A histidine in a loop of the Bsr6656 protein lies at the center of the site where this antibody Fv is modelled to bind, with residues of both the heavy and light chains gathered around it.

Target sequence: MLVIINGEQREVASVSVDALLSELDYEGTHFAIALNYDVVPKSRWAETSLKAGDEIEIITPRQGG

Starting Fv: VH: EVQLVQSGAEVKKPGSSVKVSCKASGGSFSSYGISWVRQAPGQGLEWMGAIEVKRGTTNYAQKFQGRVTITADESTSTAYMELSSLRSEDTAVYYCAREVWLSPPLDYWGQGTLVTVSS VL: NFMLTQPHSVSESPGKTVTISCTRSSGDIGDEDVQWYQQRPGSAPTTVIYEDNKRPSGVPDRFSGSIDSSSNSASLTISGLKTEDEADYYCQSFDTSLIEDIFGGGTKLTVL

This is the structural model for those sequences.
Amino acid sequence: MLVIINGEQREVASVSVDALLSELDYEGTHFAIALNYDVVPKSRWAETSLKAGDEIEIITPRQGG
Amino acid sequence: EVQLVQSGAEVKKPGSSVKVSCKASGGSFSSYGISWVRQAPGQGLEWMGAIEVKRGTTNYAQKFQGRVTITADESTSTAYMELSSLRSEDTAVYYCAREVWLSPPLDYWGQGTLVTVSS
Amino acid sequence: NFMLTQPHSVSESPGKTVTISCTRSSGDIGDEDVQWYQQRPGSAPTTVIYEDNKRPSGVPDRFSGSIDSSSNSASLTISGLKTEDEADYYCQSFDTSLIEDIFGGGTKLTVL
Repeated sequence: MLVIINGEQREVASVSVDALLSELDYEGTHFAIALNYDVVPKSRWAETSLKAGDEIEIITPRQGG
Repeated sequence: EVQLVQSGAEVKKPGSSVKVSCKASGGSFSSYGISWVRQAPGQGLEWMGAIEVKRGTTNYAQKFQGRVTITADESTSTAYMELSSLRSEDTAVYYCAREVWLSPPLDYWGQGTLVTVSS
Repeated sequence: NFMLTQPHSVSESPGKTVTISCTRSSGDIGDEDVQWYQQRPGSAPTTVIYEDNKRPSGVPDRFSGSIDSSSNSASLTISGLKTEDEADYYCQSFDTSLIEDIFGGGTKLTVL
């Protein structure tokens, strides 16, 4: 299904937030997730379903040292 | 089995900088976050910041913003923490630790690096 | 954005049960995972609980973790207390607004 990840359309196979993070190879810590402008706490990643057209923001701090 | 081995103890003067290394072995270094945590003598654990190695993204605690720089070198499986403008209150043991959200933790703490700041 | 508050010290006799609390000042303790670390004198910390209530391999089942939404706290419970459990214990969680790890102030466990 097609979703929007950090402003870009992407075809994804995953149907939950936690599965999406694995599909995108986000395995570290220290980021936050917003789904359609609402923060999704980690406790709800596995139960939070995705649908076509969903807008996901993977929020990390500014890159750099 | 994952091991984190840190560089040796350092004695520094106020106003200088220190760079501590943390070499990982026995794992997928690039898939993990590496956190830096310090402990002043007789005090608790204080999180300084972290790096997601694969993407190079860094997070710093507000207290250390502007003084701490965390980097990683995937080719050597080594993370680094540099703390600048050192003061006597920066005297502490500095630990690196590996954190992942998808795997059960093992004992993923480095042995610690004592940094002594004295005039 | 939030703090984690632990008692400064707790003590109990061998064979008894001790509980160490970790209270979150704002937001919901259940939103992000809570870890617990043990630190024996002179040693690096080691993980005894992750993801609120899970034990790493090698940690005895007398260590358990729990969440209490009504008091907005996490707890580490050590049953069958042994002298080797004498250590400092730290809780830790994640602050999504700051993108930071937050540690509790630590609790010194004395086994009398």

In the starting design, target H30 rests against heavy W47 and A50 and light F94, I99 and D101. Nearby, CDR-L1 meets the target stretch P41, K42 and S43. Antibody residues are marked heavy or light, and numbering runs sequentially along each chain instead of following an antibody scheme. Each mutant is compared with the template, meaning the best design so far. All structures and binding effects here are computed and would need to be checked by experiment.

Q: What does light I99L, in CDR-L3, do to the starting design?

A: It is predicted to boost binding greatly, and the mutant becomes the template. Isoleucine lies against target H30, F31 and P61, while leucine trades H30 for I59 and T60. Moving the side-chain branch outward probably suits this largely nonpolar patch. Other shifts may contribute: heavy E52 gains a hydrogen bond to the target T29 backbone, and heavy K54 switches its salt bridge from target D25 to E27.

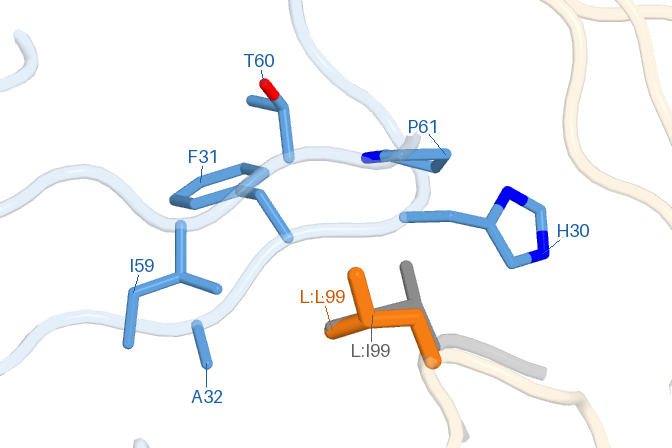
Light I99L beside target F31, I59, T60 and P61, with the old side chain gray, the new one orange and target residues blue. These views use one predicted model apiece and draw its polar contacts as dashes; the description keeps to bonds found in a majority of the models.

Q: How does heavy G33Q, in CDR-H1, fare?

A: This mutant is a far poorer predicted binder. Glycine only grazes target T29, whereas glutamine presses against T29 and H30 and hydrogen-bonds to H30. Meanwhile light L99 loses target I59. The added bulk may push the target out of its seat, costing more than the hydrogen bond returns.

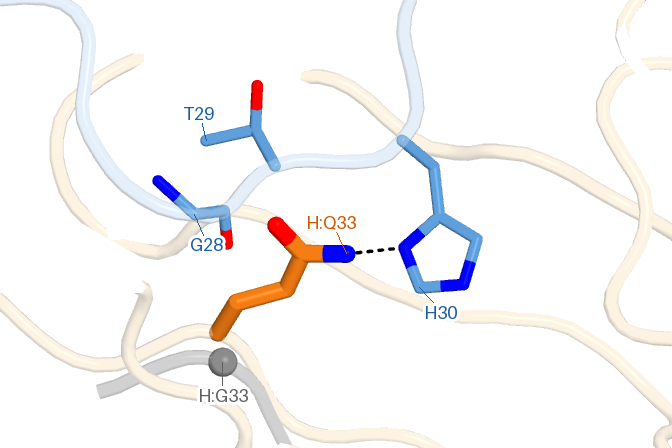
Heavy G33Q with target G28, T29 and H30.

Q: What follows from heavy V100Y, in CDR-H3?

A: Predicted binding diminishes sharply. Valine brushes target T29, and tyrosine, for all its size, only skims E27, G28 and T29. Neighboring heavy E99 also stops resting on target T29. The ring may be hard to accommodate, though these small changes do not fully explain so large a loss.

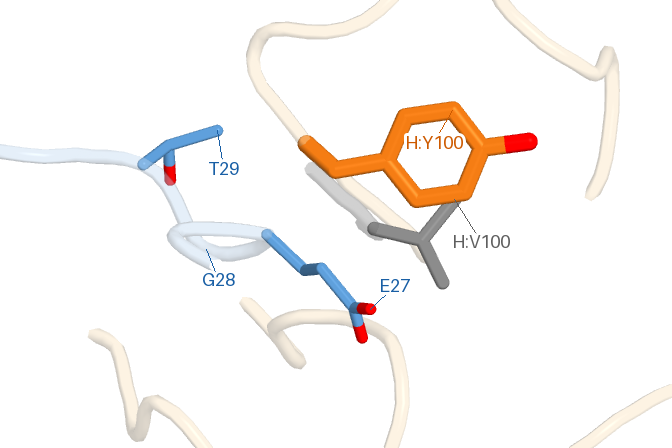
Heavy V100Y near target E27, G28 and T29.

Q: And heavy W101P, one position along?

A: It is predicted to boost binding and joins light I99L in the template. Tryptophan has a broad footprint in the starting design, but once light I99L is present it lies against only target E27. Proline keeps that contact and adds target T29. Its compact ring may fit the target loop more closely while stiffening CDR-H3.

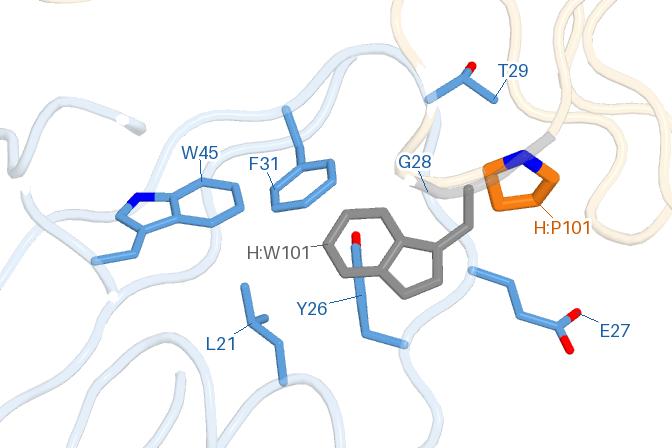
Heavy W101P with target Y26, E27, G28, T29 and W45.

Q: Does heavy T57R, in CDR-H2, change the prediction?

A: Predicted binding stays about the same, and the template stands. Threonine touches target P61, while arginine touches T60, and the backbone of heavy T58 gains a hydrogen bond to target Q63. This looks like an even exchange along the target's C-terminal tail.

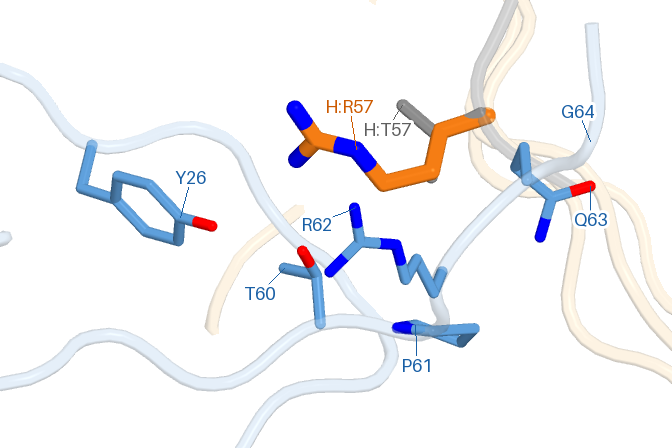
Heavy T57R alongside target T60, P61, R62 and Q63.

Q: What is the effect of light E32D, in CDR-L1?

A: It is predicted to diminish binding greatly. Glutamate hydrogen-bonds to the backbone of target K42, which aspartate hardly reaches. The charge is unchanged, so the likely cause is a side chain one carbon too short. A new hydrogen bond from heavy E52 to the target H30 backbone does not make up the loss.

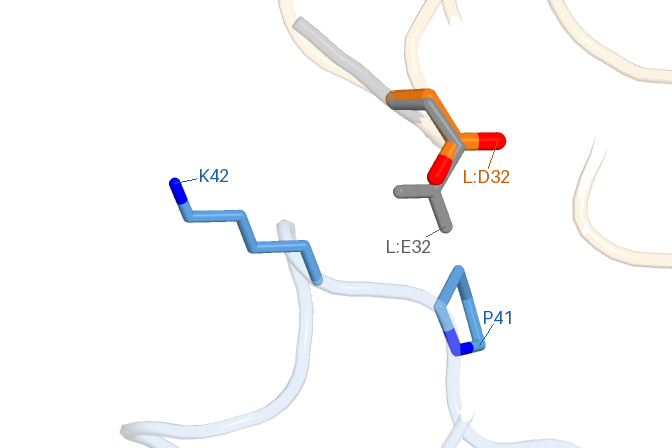
Light E32D next to target P41 and K42.

Q: How does light G30R, in the same loop, compare with the template?

A: It is a poorer predicted binder. Either residue hydrogen-bonds to target S43 through its backbone, and the arginine side chain finds no partner. Elsewhere, heavy P101 loses target T29. The local contacts offer no clear explanation, though glycine may permit a loop shape that arginine strains.

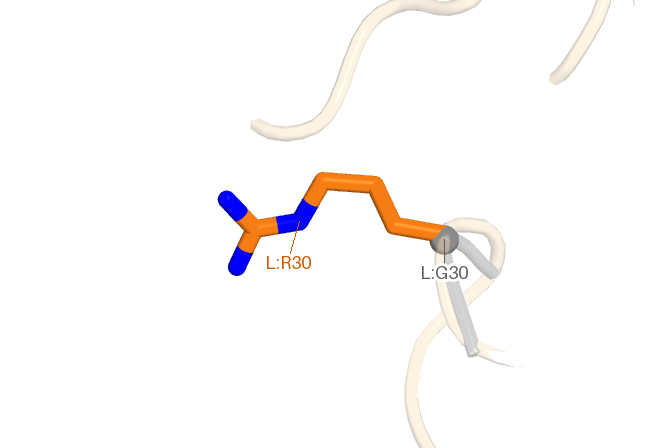
Light G30R, with no target residue close enough to be drawn.

Q: What comes of adding a hydroxyl in CDR-L3 with light F94Y?

A: Predicted binding is essentially unchanged, so phenylalanine stays. Both rings lie against target H30 and F31, and tyrosine adds a hydrogen bond to the F31 backbone. That bond may only repay the cost of taking the hydroxyl out of water.

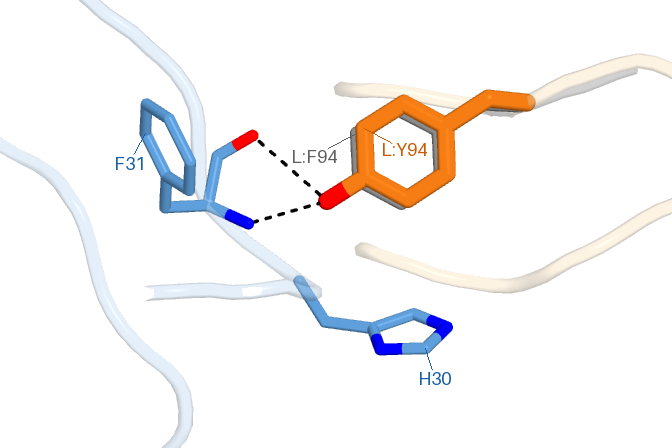
Light F94Y with target H30 and F31.

Q: What happens with light D31E, in CDR-L1?

A: The edit is predicted to diminish binding. Both residues rest on target P41 and use their backbone to hydrogen-bond with K42 and S43, so the contacts do not explain the result. The shorter aspartate may be better at supporting the loop's own shape.

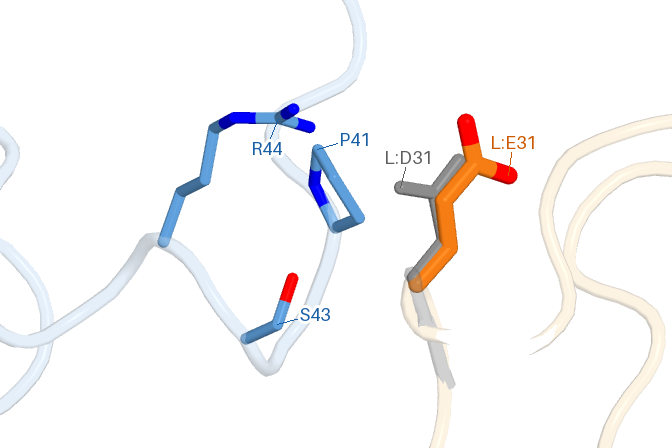
Light D31E near target P41, S43 and R44.

Q: How does heavy T57H, in CDR-H2, turn out?

A: It is about as good a predicted binder as the template and is not kept. Histidine leans on target Q63 in place of threonine's contact with P61, and heavy P101 loses target T29. As with arginine, one contact with the tail seems to substitute for another.

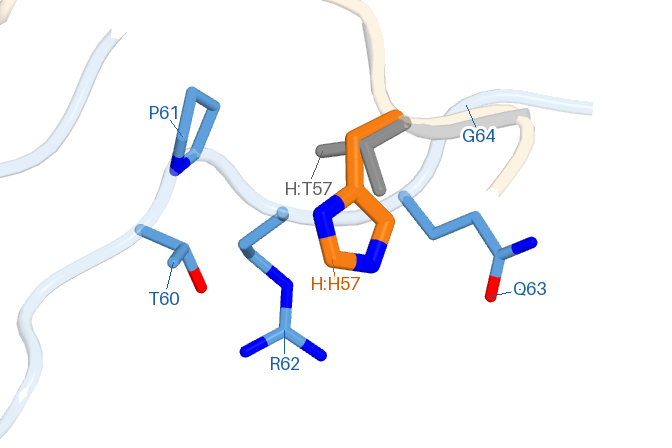
Heavy T57H beside target P61, R62 and Q63.

Q: What does exchanging one positive side chain for another do in heavy K54R?

A: Predicted binding holds level, and lysine stays. Both residues form a salt bridge from CDR-H2 to target E27. Arginine also lies against E27, while heavy P101 loses target T29. With the charge pair preserved, the two appear interchangeable.

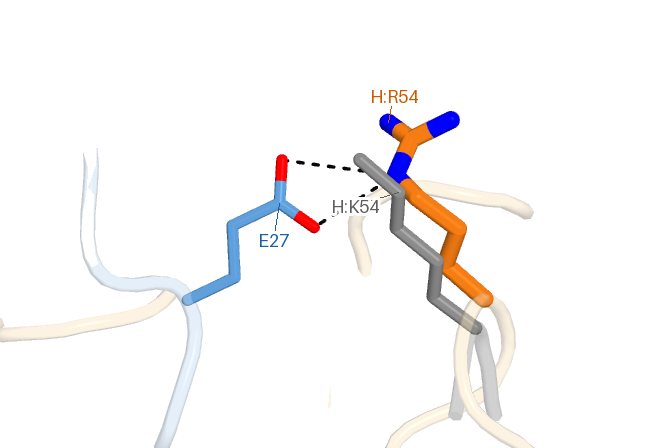
Heavy K54R with target E27.

Q: What about heavy R55I, which puts a nonpolar residue next door?

A: It makes no clear difference to predicted binding, and the template is unchanged. Arginine hydrogen-bonds to target Y26, whereas isoleucine has no lasting contact with the target. The bond is probably worth little, as is common when water can replace a polar partner.

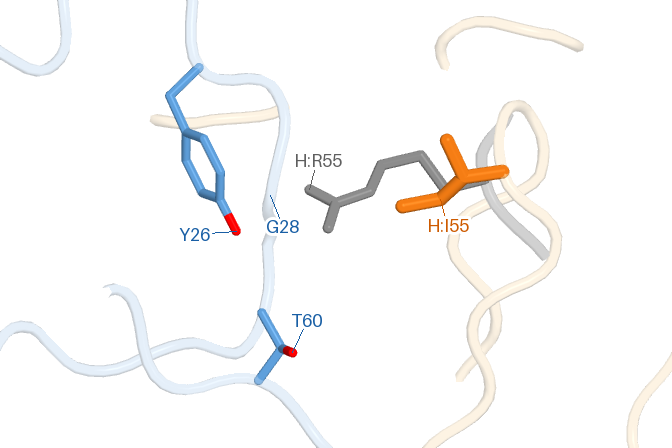
Heavy R55I near target Y26, G28 and T60.

Q: How does heavy G56Q, also in CDR-H2, fare?

A: The mutant is a comparable predicted binder and is set aside. Glycine just brushes target Q63, and glutamine settles on no target residue. The new side chain presumably points into solvent.

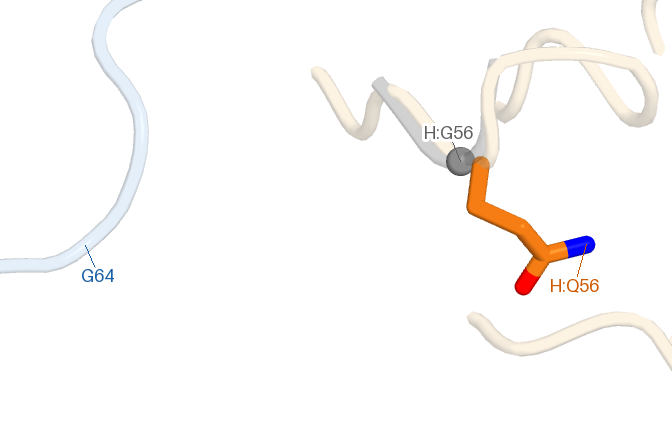
Heavy G56Q with target G64.

Q: What results from heavy N59M, farther along CDR-H2?

A: Predicted binding is much the same, so asparagine remains. Methionine keeps the contact with target P61 and extends to H30. Other antibody residues already surround that histidine, which may be why further coverage adds so little.

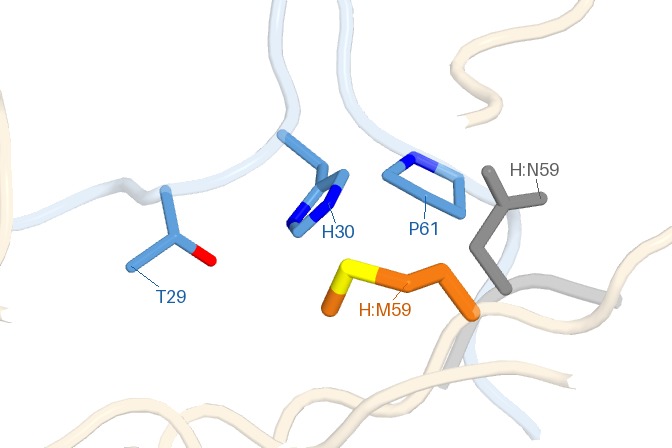
Heavy N59M beside target T29, H30 and P61.

Q: What does heavy P104N, in CDR-H3, do?

A: It gives a better predicted binder, which becomes the template. Proline makes only glancing contact with target K42, whereas asparagine hydrogen-bonds to the target H30 backbone. Heavy E99 now also touches and hydrogen-bonds to H30, although heavy K54 loses its salt bridge to target E27. The amide offers polar groups that proline's ring lacks, and probably helps anchor CDR-H3 at the center of the site.

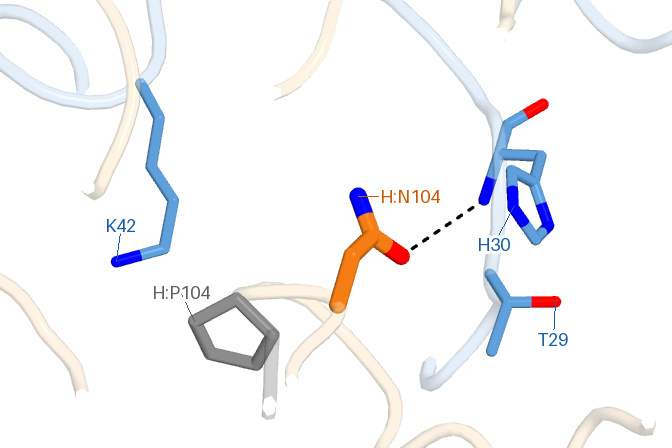
Heavy P104N with target T29, H30 and K42.

Q: How does light T96V, in CDR-L3, compare?

A: Predicted binding is about equal, and threonine is retained. Valine has nearly the same shape, keeps the contact with target A32 and adds V39. The extra nonpolar contact is apparently too modest to matter.

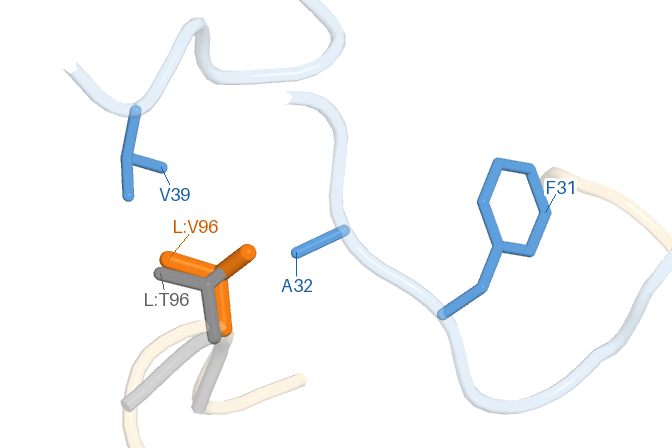
Light T96V near target F31, A32 and V39.

Q: What is the effect of removing a CDR-H3 charge with heavy E99L?

A: Predicted binding stays roughly where it is, and the edit is not carried forward. Leucine still rests on target T29 and H30 but cannot make glutamate's hydrogen bond to H30. Heavy E52 gains a hydrogen bond to target T29, and heavy L102 meets target E27, which may compensate.

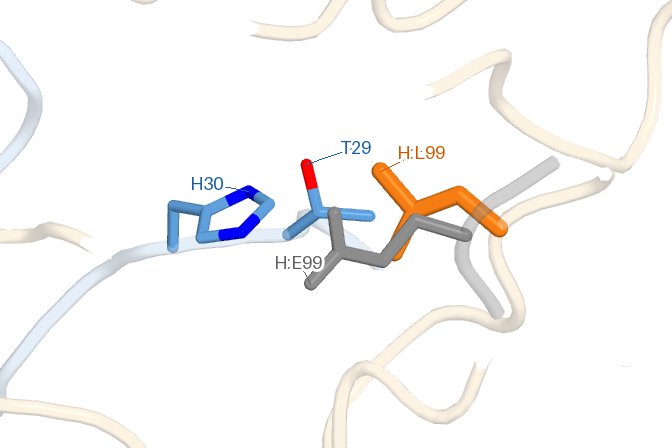
Heavy E99L next to target T29 and H30.

Q: What does heavy T57I do in CDR-H2?

A: It leaves predicted binding about the same, so threonine stays. In this template threonine touches target Q63, while isoleucine touches P61. The salt bridge from heavy K54 to target E27 returns and the heavy L102 backbone bonds to target K42, with no net benefit. The position seems tolerant, perhaps because the target's tail is flexible.

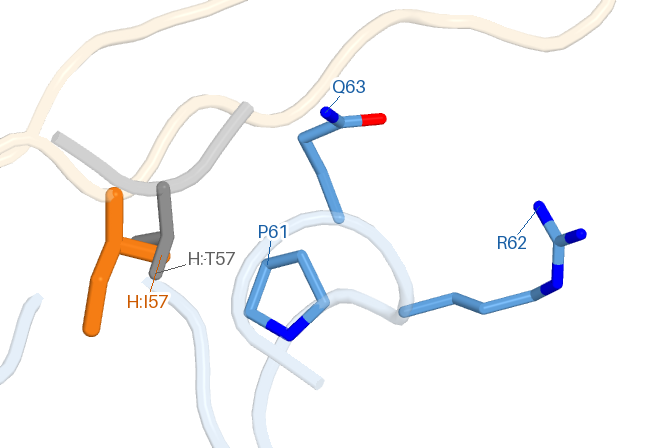
Heavy T57I alongside target P61, R62 and Q63.

The best design overall is light I99L + heavy W101P + heavy P104N, a far better predicted binder than the starting Fv.

Final Fv: VH: EVQLVQSGAEVKKPGSSVKVSCKASGGSFSSYGISWVRQAPGQGLEWMGAIEVKRGTTNYAQKFQGRVTITADESTSTAYMELSSLRSEDTAVYYCAREVPLSNPLDYWGQGTLVTVSS VL: NFMLTQPHSVSESPGKTVTISCTRSSGDIGDEDVQWYQQRPGSAPTTVIYEDNKRPSGVPDRFSGSIDSSSNSASLTISGLKTEDEADYYCQSFDTSLLEDIFGGGTKLTVL

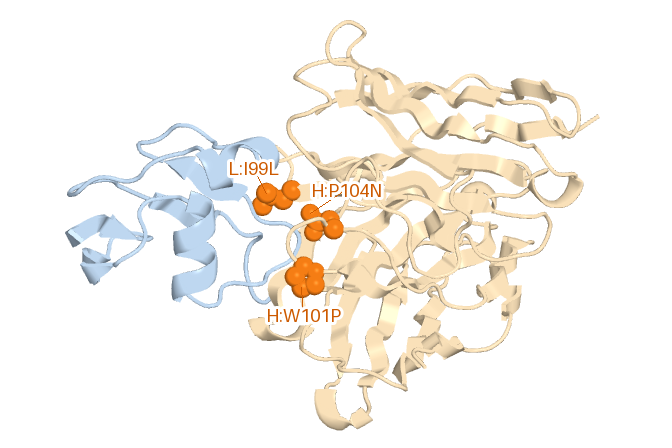
The whole final complex, with the target pale blue, the Fv pale orange and the side chains that differ from the start shown as orange spheres.

Against this target, the predictions favor a binder that closely surrounds H30 and its loop. Heavy W47 and an aromatic ring at light 94 lie against the histidine, light D101 hydrogen-bonds to it, and an asparagine at heavy 104 engages its backbone. Leucine is preferred to isoleucine at light 99, where in the final design it spans target H30, F31 and I59 through P61. Compact proline is preferred to tryptophan at heavy 101, beside target E27 and T29.

At target K42 and S43, the predictions favor CDR-L1 as it stands: glycine at light 30, aspartate at light 31, and a glutamate at light 32 long enough to reach the K42 backbone, with light D33 supplying a salt bridge. Heavy 54 to 57, 59 and 99 and light 94 and 96 accept the substitutions tried with little predicted effect. The changes to avoid are added bulk at heavy 33, heavy 100 or light 30, and altering the length of the acidic side chain at light 31 or 32, even with its charge preserved.